Student: The target is BH3-interacting domain death agonist, with this sequence: VSNGASPQDERTTSLLVFSFLQSCPHSRCRRELEMLGHKLPVRAAHDDELQTDGNWCSHFRVEGATETDSETQEEVVRDIARQLAQIGDRMECSICPGLVAGLAAQFGNTSLSEEDRRRCLAAALQQLTQLYPADVDREKTLLLLTLLVAKKVADHSPAVLQDVFHTTVTFINQNLLAYVRNLVQNEMD

The starting minibinder is: SLSPADRAVFMTTAYAQMSVFEHSGFDDEEAERLLDRMFEAARNGDAEEFEEARRELMELYRRRRQ

Predicted starting complex, target first:
């Protein structure tokens, strides 16, 4: 199963990746991010006047998803993305230019399927995790590295942003779905 | 011979190992030669040679960390 994610999971992960990329300073992809944002399956409107007062609801959690609960979840995801971007900025990720250029070329290579591109991304990430202690939160490290690699590839070749974005979302949903769900749930609890 | 996708995976693996090597602070001619062997094997589609060079590089890392 390439994607066990529900439509809600797809929206959550897409918003996470998009917000991470948007939060990174000095992006070379502003136009491409703008265009990507118009295609995202996220809602802009929220309805906080109706019942709350969204302030106190942001601390209590969504058990029956409503429009207000969805807007609260989106705000949580954006906050998580900003926090991850701050951490990533401090990590001084050691991705050599050759790796970035190679991945960018593969995302531009029409002879490779999306699955092939995911295999390349996975291979890169498997090696890069060697830079970090195995006893630290492995899933957080993998998520951060995945997002940072995506950022660097997109900055290198803005034309491949949509392809990189899609592959990154799929990779996260295939390998980190439970972790992302827990991150969002914990912040909402 | 490797498929184009398998070659891409091998090339990506080699570049990622180069990133790890550079950040580990090694200045080691043996590691450089092993990385060169990995890249050449990937370009030539020689999976046996690629894995041999990769194993040797991993063993070098182990020795350096002792």
């Amino acid at each position: 199963v390439s994607n066990g994610a529900s439509p809600q999971d797809e929206r959550t992960t897409s918003l996470l990746v998009f917000s991470f990329l948007q939060s990174c300073p000095h992006s070379r992809c502003r136009r491409e991010l703008e265009m990507l944002g118009h295609k995202l399956p996220v809602r802009a409107a929220h309805d906080d006047e109706l019942q709350t007062d969204g302030n106190w609801c942001s601390h209590f959690r969504v058990e029956g998803a409503t429009e207000t609960d969805s807007e609260t979840q989106e705000e949580v995801v954006r906050d998580i993305a900003r926090q991850l971007a701050q951490i990533g900025d401090r990590m001084e990720c050691s991705i050599c230019p050759g790796l970035v250029a190679g991945l960018a070329a593969q995302f531009g290579n029409t002879s490779l399927s999306e699955e092939d591109r995911r295999r390349c991304l996975a291979a890169a990430l498997q090696q890069l995790t060697q830079l970090y202690p195995a006893d630290v939160d492995r899933e957080k490290t993998l998520l951060l590295l995945t997002l940072l690699v995506a950022k660097k590839v997109a900055d290198h070749s803005p034309a491949v942003l949509q392809d990189v974005f899609h592959t990154t979302v799929t990779f996260i949903n295939q390998n980190l779905l439970a972790y992302v769900r827990n991150l969002v749930q914990n912040e909402m609890d | 011979s490797l498929s184009p996708a398998d070659r891409a995976v091998f090339m990506t693996t080699a570049y990622a190992q180069m990133s790890v090597f550079e950040h580990s602070g090694f200045d080691d001619e043996e590691a450089e030669r092993l990385l060169d062997r990995m890249f050449e094997a990937a370009r030539n589609g020689d999976a046996e040679e690629f894995e041999e060079a990769r194993r040797e590089l991993m063993e070098l890392y182990r020795r350096r960390r002792q």

Tutor: All structures and outcomes here come from computed predictions, not from measurements.

Student: What comes of mutating the binder's Val20 to Ile and His23 to Phe?

Tutor: In the binder's first helix, Val20 rests against target Leu131, and His23 against target Ser94. Predicted affinity falls sharply, so the starting design remains our reference. The mutant has no reliable pose, which leaves the cause open and neither mutation individually to blame.

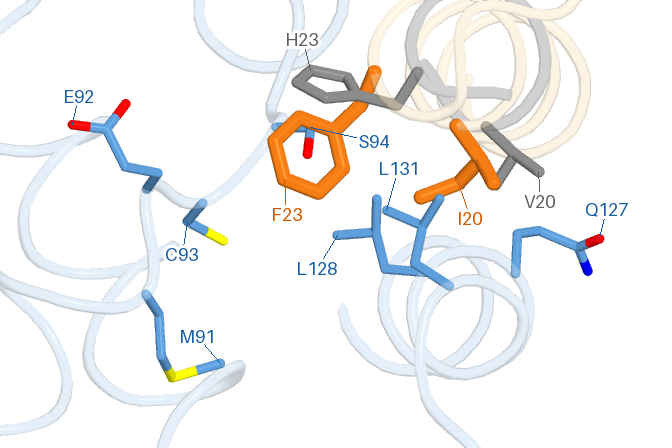
Val20 to Ile and His23 to Phe are overlaid on the reference pose near target Ser94 and Leu131, with old side chains gray, new ones orange and target residues blue. Each close-up shows one of several predicted models, with close polar atoms joined by dashes; some don't hold up in repeat predictions, and the text doesn't count them.

Student: What about Ala16 to Asn with Val20 to Ile?

Tutor: Ala16, also in the first helix, nestles among target Leu99, Ala124 and Gln127, while Val20 meets target Leu131. The calculation strongly disfavors the pair and cannot place the binder with confidence. Asparagine may be too large for the snug, mostly nonpolar site around alanine's methyl group.

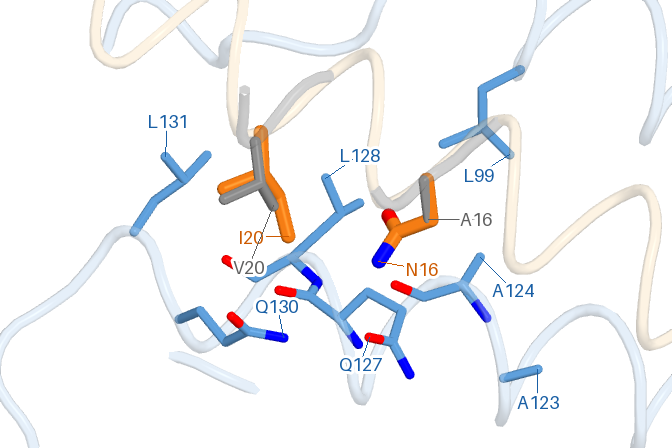
Ala16 to Asn and Val20 to Ile are overlaid on the reference pose beside target Leu99, Ala124 and Leu131.

Student: And Thr12 to Ser with Tyr15 to Glu?

Tutor: Thr12 touches target Leu103, Cys120 and Ala124 and hydrogen-bonds to target Gln106; Tyr15 lies over target Gly98 and Leu99. This mutant scores far below the reference. Its contacts are uncertain, but replacing an aromatic ring with a negative charge beside a leucine is plausibly costly.

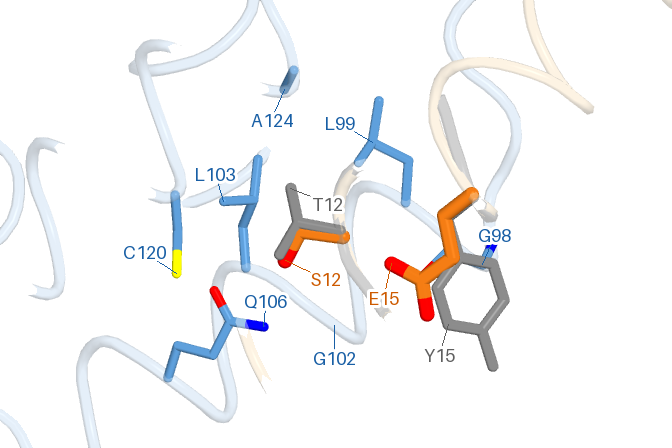
Thr12 to Ser and Tyr15 to Glu are superimposed on the reference pose near target Leu99, Gln106 and Cys120.

Student: How do Ser19 to Tyr and His23 to Ser fare?

Tutor: Ser19 sits against target Cys96 and hydrogen-bonds to its backbone, and His23 touches target Ser94. The pair is predicted to be harmful. Tyr19 spreads across target Ser94, Ile95, Cys96, Leu128 and Leu131, Ser23 meets target Leu131, and binder Gln17 loses its packing against target Gln127. The broader contact may not repay the lost backbone hydrogen bond.

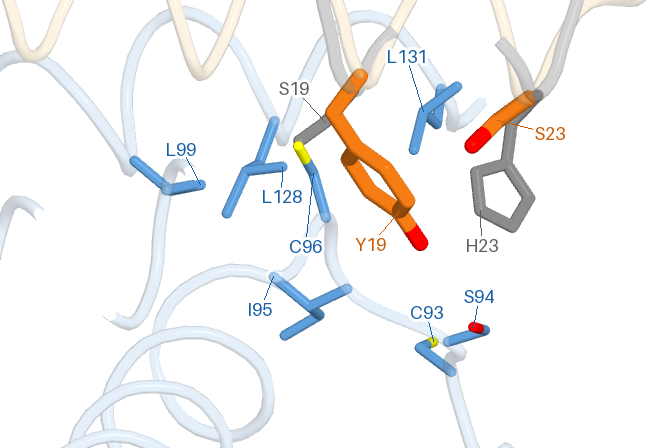
Ser19 to Tyr and His23 to Ser appear with target Ser94, Ile95, Cys96 and Leu131.

Student: Suppose we change Ala5 to Thr and Ala16 to Leu.

Tutor: Ala5 touches target Asp116, and Ala16 has its niche by target Leu99, Ala124 and Gln127. These mutations are predicted to destabilize the complex greatly, and no dependable pose emerges. Leucine is nonpolar, so any trouble at position 16 would likely come from size, though Thr5 could also contribute.

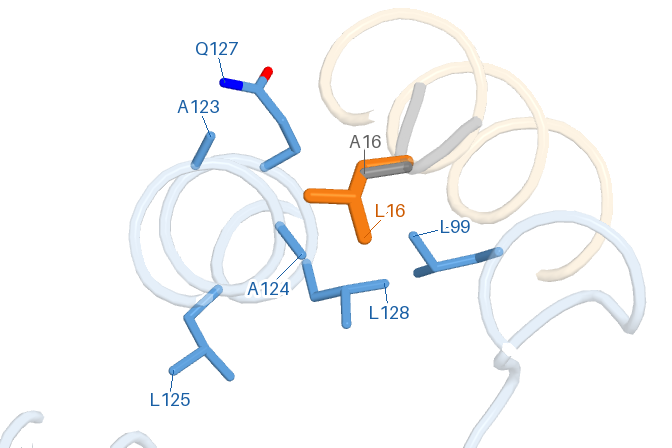
Ala16 to Leu is overlaid on the reference pose among target Leu99, Ala124 and Gln127.

Student: What happens with Thr12 to Ser and Gln17 to Ala?

Tutor: Thr12 contacts target Leu103, Gln106, Cys120 and Ala124, while Gln17 lies against target Gln127 and hydrogen-bonds to it. Predicted affinity rises, and this mutant becomes the reference. Ser12 keeps only target Cys120, and Ala17 just grazes target Gln127. Elsewhere, binder Ala8 shifts its packing from target Gln106 to Leu112, binder Tyr15 reaches target Gly102, and binder Met18 meets target Gly98. Smaller side chains may let the helix settle more comfortably, but the credit cannot be divided between them.

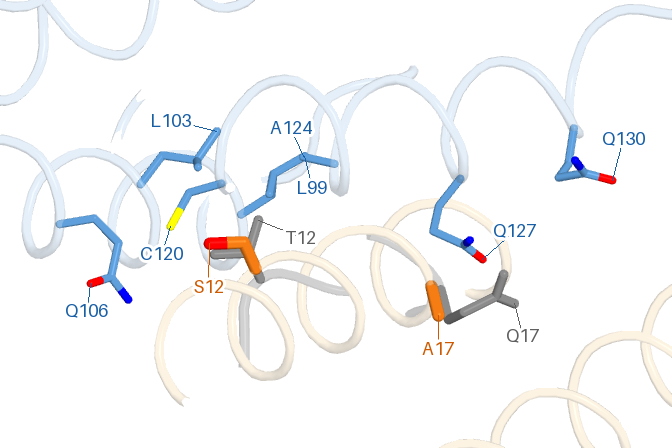
Thr12 to Ser and Gln17 to Ala are shown with target Leu103, Gln106, Cys120 and Gln127.

Student: On that background, what of Val20 to Ile with Arg54 to Gln?

Tutor: Val20 now touches target Leu128 and Leu131, and Arg54, in the binder's third helix, only brushes target Gln127. The mutant scores above the reference and replaces it, carrying both mutations forward. Ile20 retains those leucines and adds target Gln127, to which Gln54 hydrogen-bonds. Binder Ala16 gains target Leu128, and binder Ala17 settles against target Gln127. Fuller nonpolar packing, the new hydrogen bond or both could be responsible. This also suggests that Ile20's partners drove its earlier losses, although the background differs.

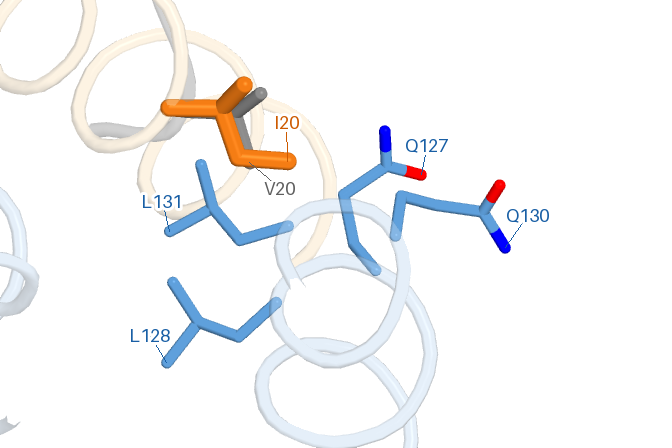
Val20 to Ile is shown beside target Gln127, Leu128 and Leu131.

Student: How about Ser19 to Pro and Arg65 to Ile?

Tutor: Ser19 hydrogen-bonds to the backbone of target Ser94 and Cys96, and Arg65, in the third helix, to that of target Gln130. Predicted affinity drops steeply. Pro19 touches target Ser94 and Leu131 without those bonds, and Ile65 makes no lasting contact. Binder Tyr61 gains a backbone hydrogen bond to target Leu131, but binder Ala16 loses target Leu99. The missing bonds and proline's tendency to distort helices are both likely causes.

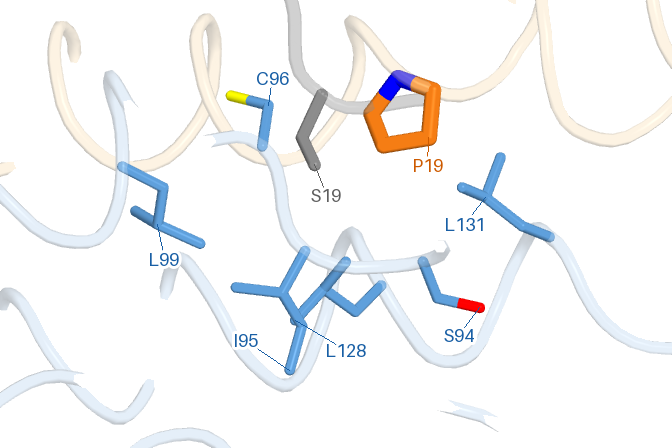
Ser19 to Pro appears with target Ser94, Cys96 and Leu131.

Student: What do Ser12 to Gly and Tyr15 to Phe do?

Tutor: Ser12 touches target Cys120, and Tyr15 covers target Leu99 and Gly102. The calculation disfavors this mutant. Phe15 extends its contacts to target Leu103 and Gln106, but Gly12 hardly reaches the target, and the salt bridge between binder Asp6 and target Arg119 disappears. Flexible glycine may loosen the helix, or the changed ring contacts may shift it.

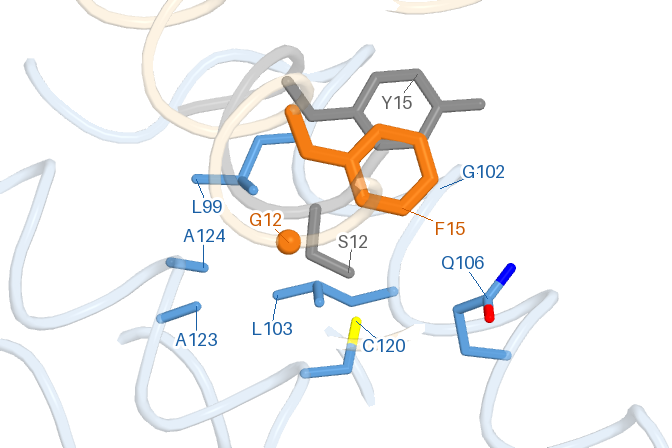
Ser12 to Gly and Tyr15 to Phe are drawn with target Leu99, Leu103, Gln106 and Cys120.

Student: And Tyr15 to Ser together with Met18 to Trp?

Tutor: Tyr15 lies on target Leu99 and Gly102, and Met18 on target Gly98. The mutant scores below the reference. Ser15 keeps only target Leu99, Trp18 finds no stable partner, and binder Ala16 and Ala17 lose packing against target Leu128 and Gln127, respectively. Glycines leave a shallow surface on the target helix, which serine is probably too short to cover and tryptophan may be poorly shaped to fit.

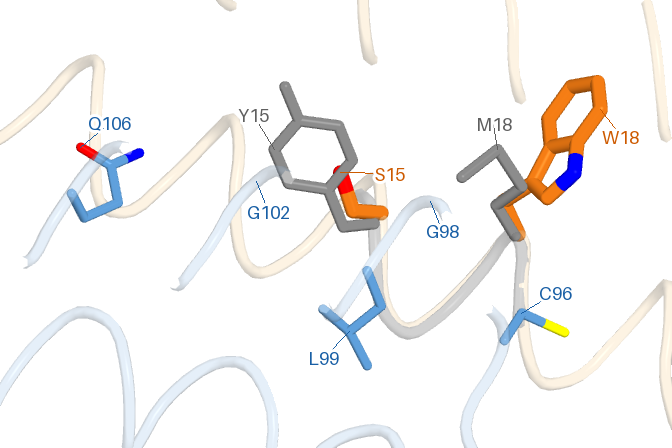
Tyr15 to Ser and Met18 to Trp appear near target Gly98, Leu99 and Gly102.

Student: What follows from Ala16 to Phe and Ser24 to Ile?

Tutor: Ala16 is surrounded by target Leu99, Ala124, Gln127 and Leu128, while Ser24 skims target Leu131. The combination is predicted to be very harmful. Ile24 remains peripheral, whereas Phe16 trades target Gln127 and Leu128 for Gly102, Leu103 and Ala123. Binder Ala5, Ala8 and Val9 all lose contacts, suggesting that the ring pushes the helix out of its seat.

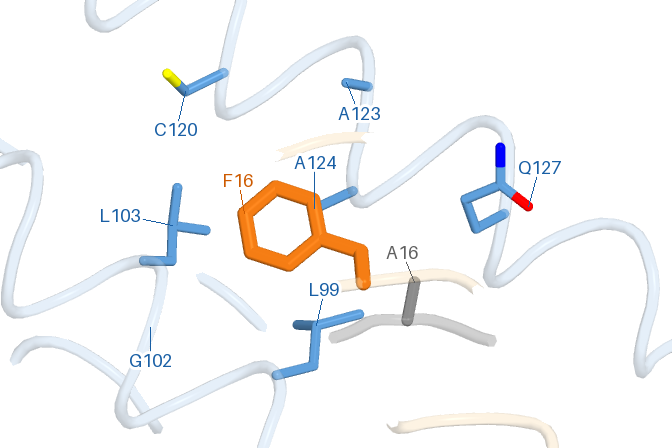
Ala16 to Phe is shown among target Leu99, Gly102, Leu103, Ala123 and Ala124.

Student: What about Ala16 to Pro with Ile20 to Gln?

Tutor: Ala16 occupies that same niche, and Ile20 leans on target Gln127, Leu128 and Leu131. Predicted affinity falls a long way, with no trustworthy pose to inspect. Proline may disrupt the middle of the helix, and polar glutamine probably suits the leucines less well.

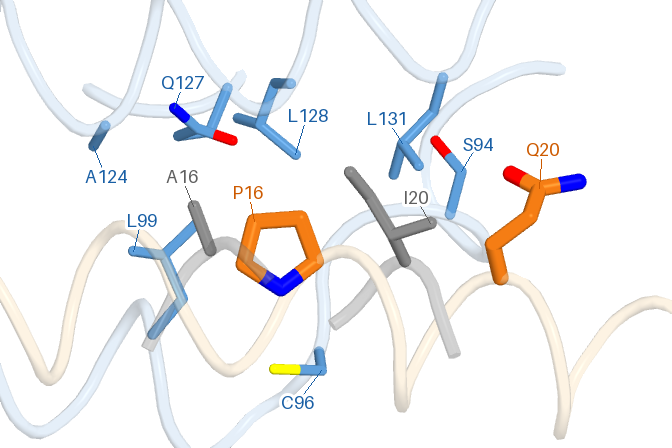
Ala16 to Pro and Ile20 to Gln are overlaid on the reference pose near target Leu99, Leu128 and Leu131.

Student: And Ala16 to Thr with Ala17 to Thr?

Tutor: Both alanines touch target Gln127, with Ala16 also against target Leu99, Ala124 and Leu128. The calculation heavily disfavors the mutant and leaves its placement unresolved. Threonine branches close to the backbone, so it could both crowd the interface and weaken the helix.

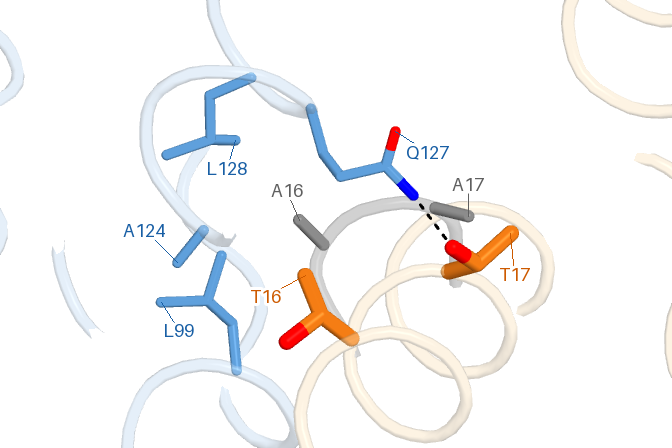
Ala16 to Thr and Ala17 to Thr are superimposed on the reference pose by target Leu99, Ala124 and Gln127.

Student: How does Ala17 to Ser with Tyr61 to Phe compare?

Tutor: Ala17 rests on target Gln127, and Tyr61, in the third helix, lightly touches target Gln130 and Leu131. The pair is predicted to destabilize the complex. Ser17 hydrogen-bonds to target Gln127, but binder Gln54 loses its own bond there. Phe61 has no persistent contact, and binder Ala16 and Ile20 both lose target Leu128. Ser17 may be competing with Gln54, although losing the tyrosine hydroxyl could matter too.

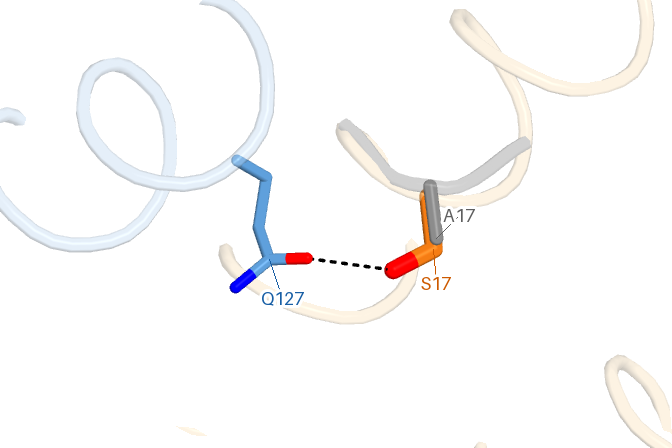
Ala17 to Ser is shown next to target Gln127.

Student: What is the effect of Tyr15 to Met and Ala17 to Ile?

Tutor: Tyr15 contacts target Leu99 and Gly102, and Ala17 contacts target Gln127. Predicted affinity falls. The new side chains keep those partners, but binder Gln54 loses its hydrogen bond to target Gln127, and binder Met58 and Arg65 lose their hold on target Gln130. The bulkier Ile17 perhaps keeps the third helix away.

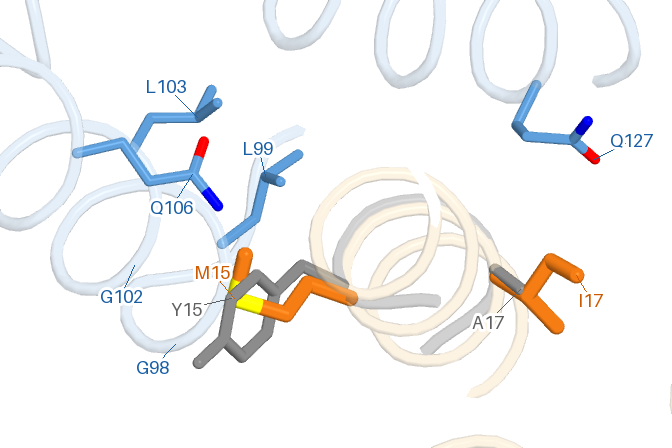
Tyr15 to Met and Ala17 to Ile appear with target Leu99, Gly102 and Gln127.

Student: Which design is best overall?

Tutor: The one carrying Thr12 to Ser, Gln17 to Ala, Val20 to Ile and Arg54 to Gln. It scores far above the start, and its interface is predicted with confidence. Its sequence is: SLSPADRAVFMSTAYAAMSIFEHSGFDDEEAERLLDRMFEAARNGDAEEFEEAQRELMELYRRRRQ

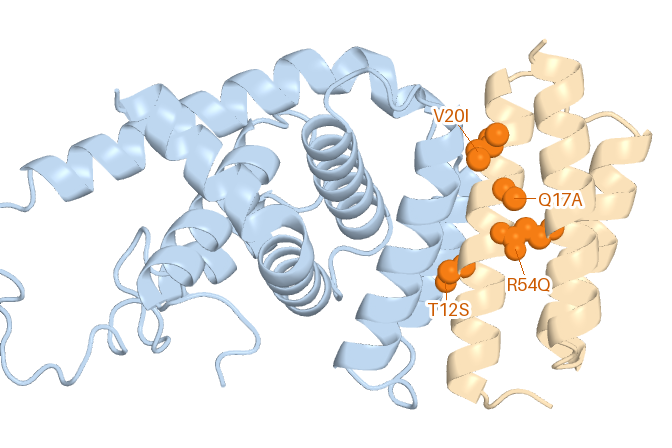
The whole final complex has the target in pale blue and the binder in pale orange, with side chains that differ from the start as orange spheres.

Student: So what does this target want from a binder?

Tutor: The predictions favor a first helix with small side chains where it approaches most closely: Ser12 against target Cys120, Ala17 against target Gln127, and Ala16 among target Leu99, Ala124 and Leu128. Larger residues flank them, with Tyr15 and Met18 covering target Gly98, Leu99 and Gly102, and nonpolar Ile20 meeting target Leu128 and Leu131.

The favored design also has polar links: binder Asp6 to target Arg119, binder Ser19 to the backbone of target Ser94 and Cys96, binder Gln54 to target Gln127, and binder Arg65 to the backbone of target Gln130.

Above all, the predictions argue against replacing binder Ala16, since every mutant that does so scores far lower. They also disfavor mutants that put proline or glycine into this helix, replace Tyr15 or Ser19, or enlarge Ala17. Because the mutations come in pairs, each preference at a single position remains an inference.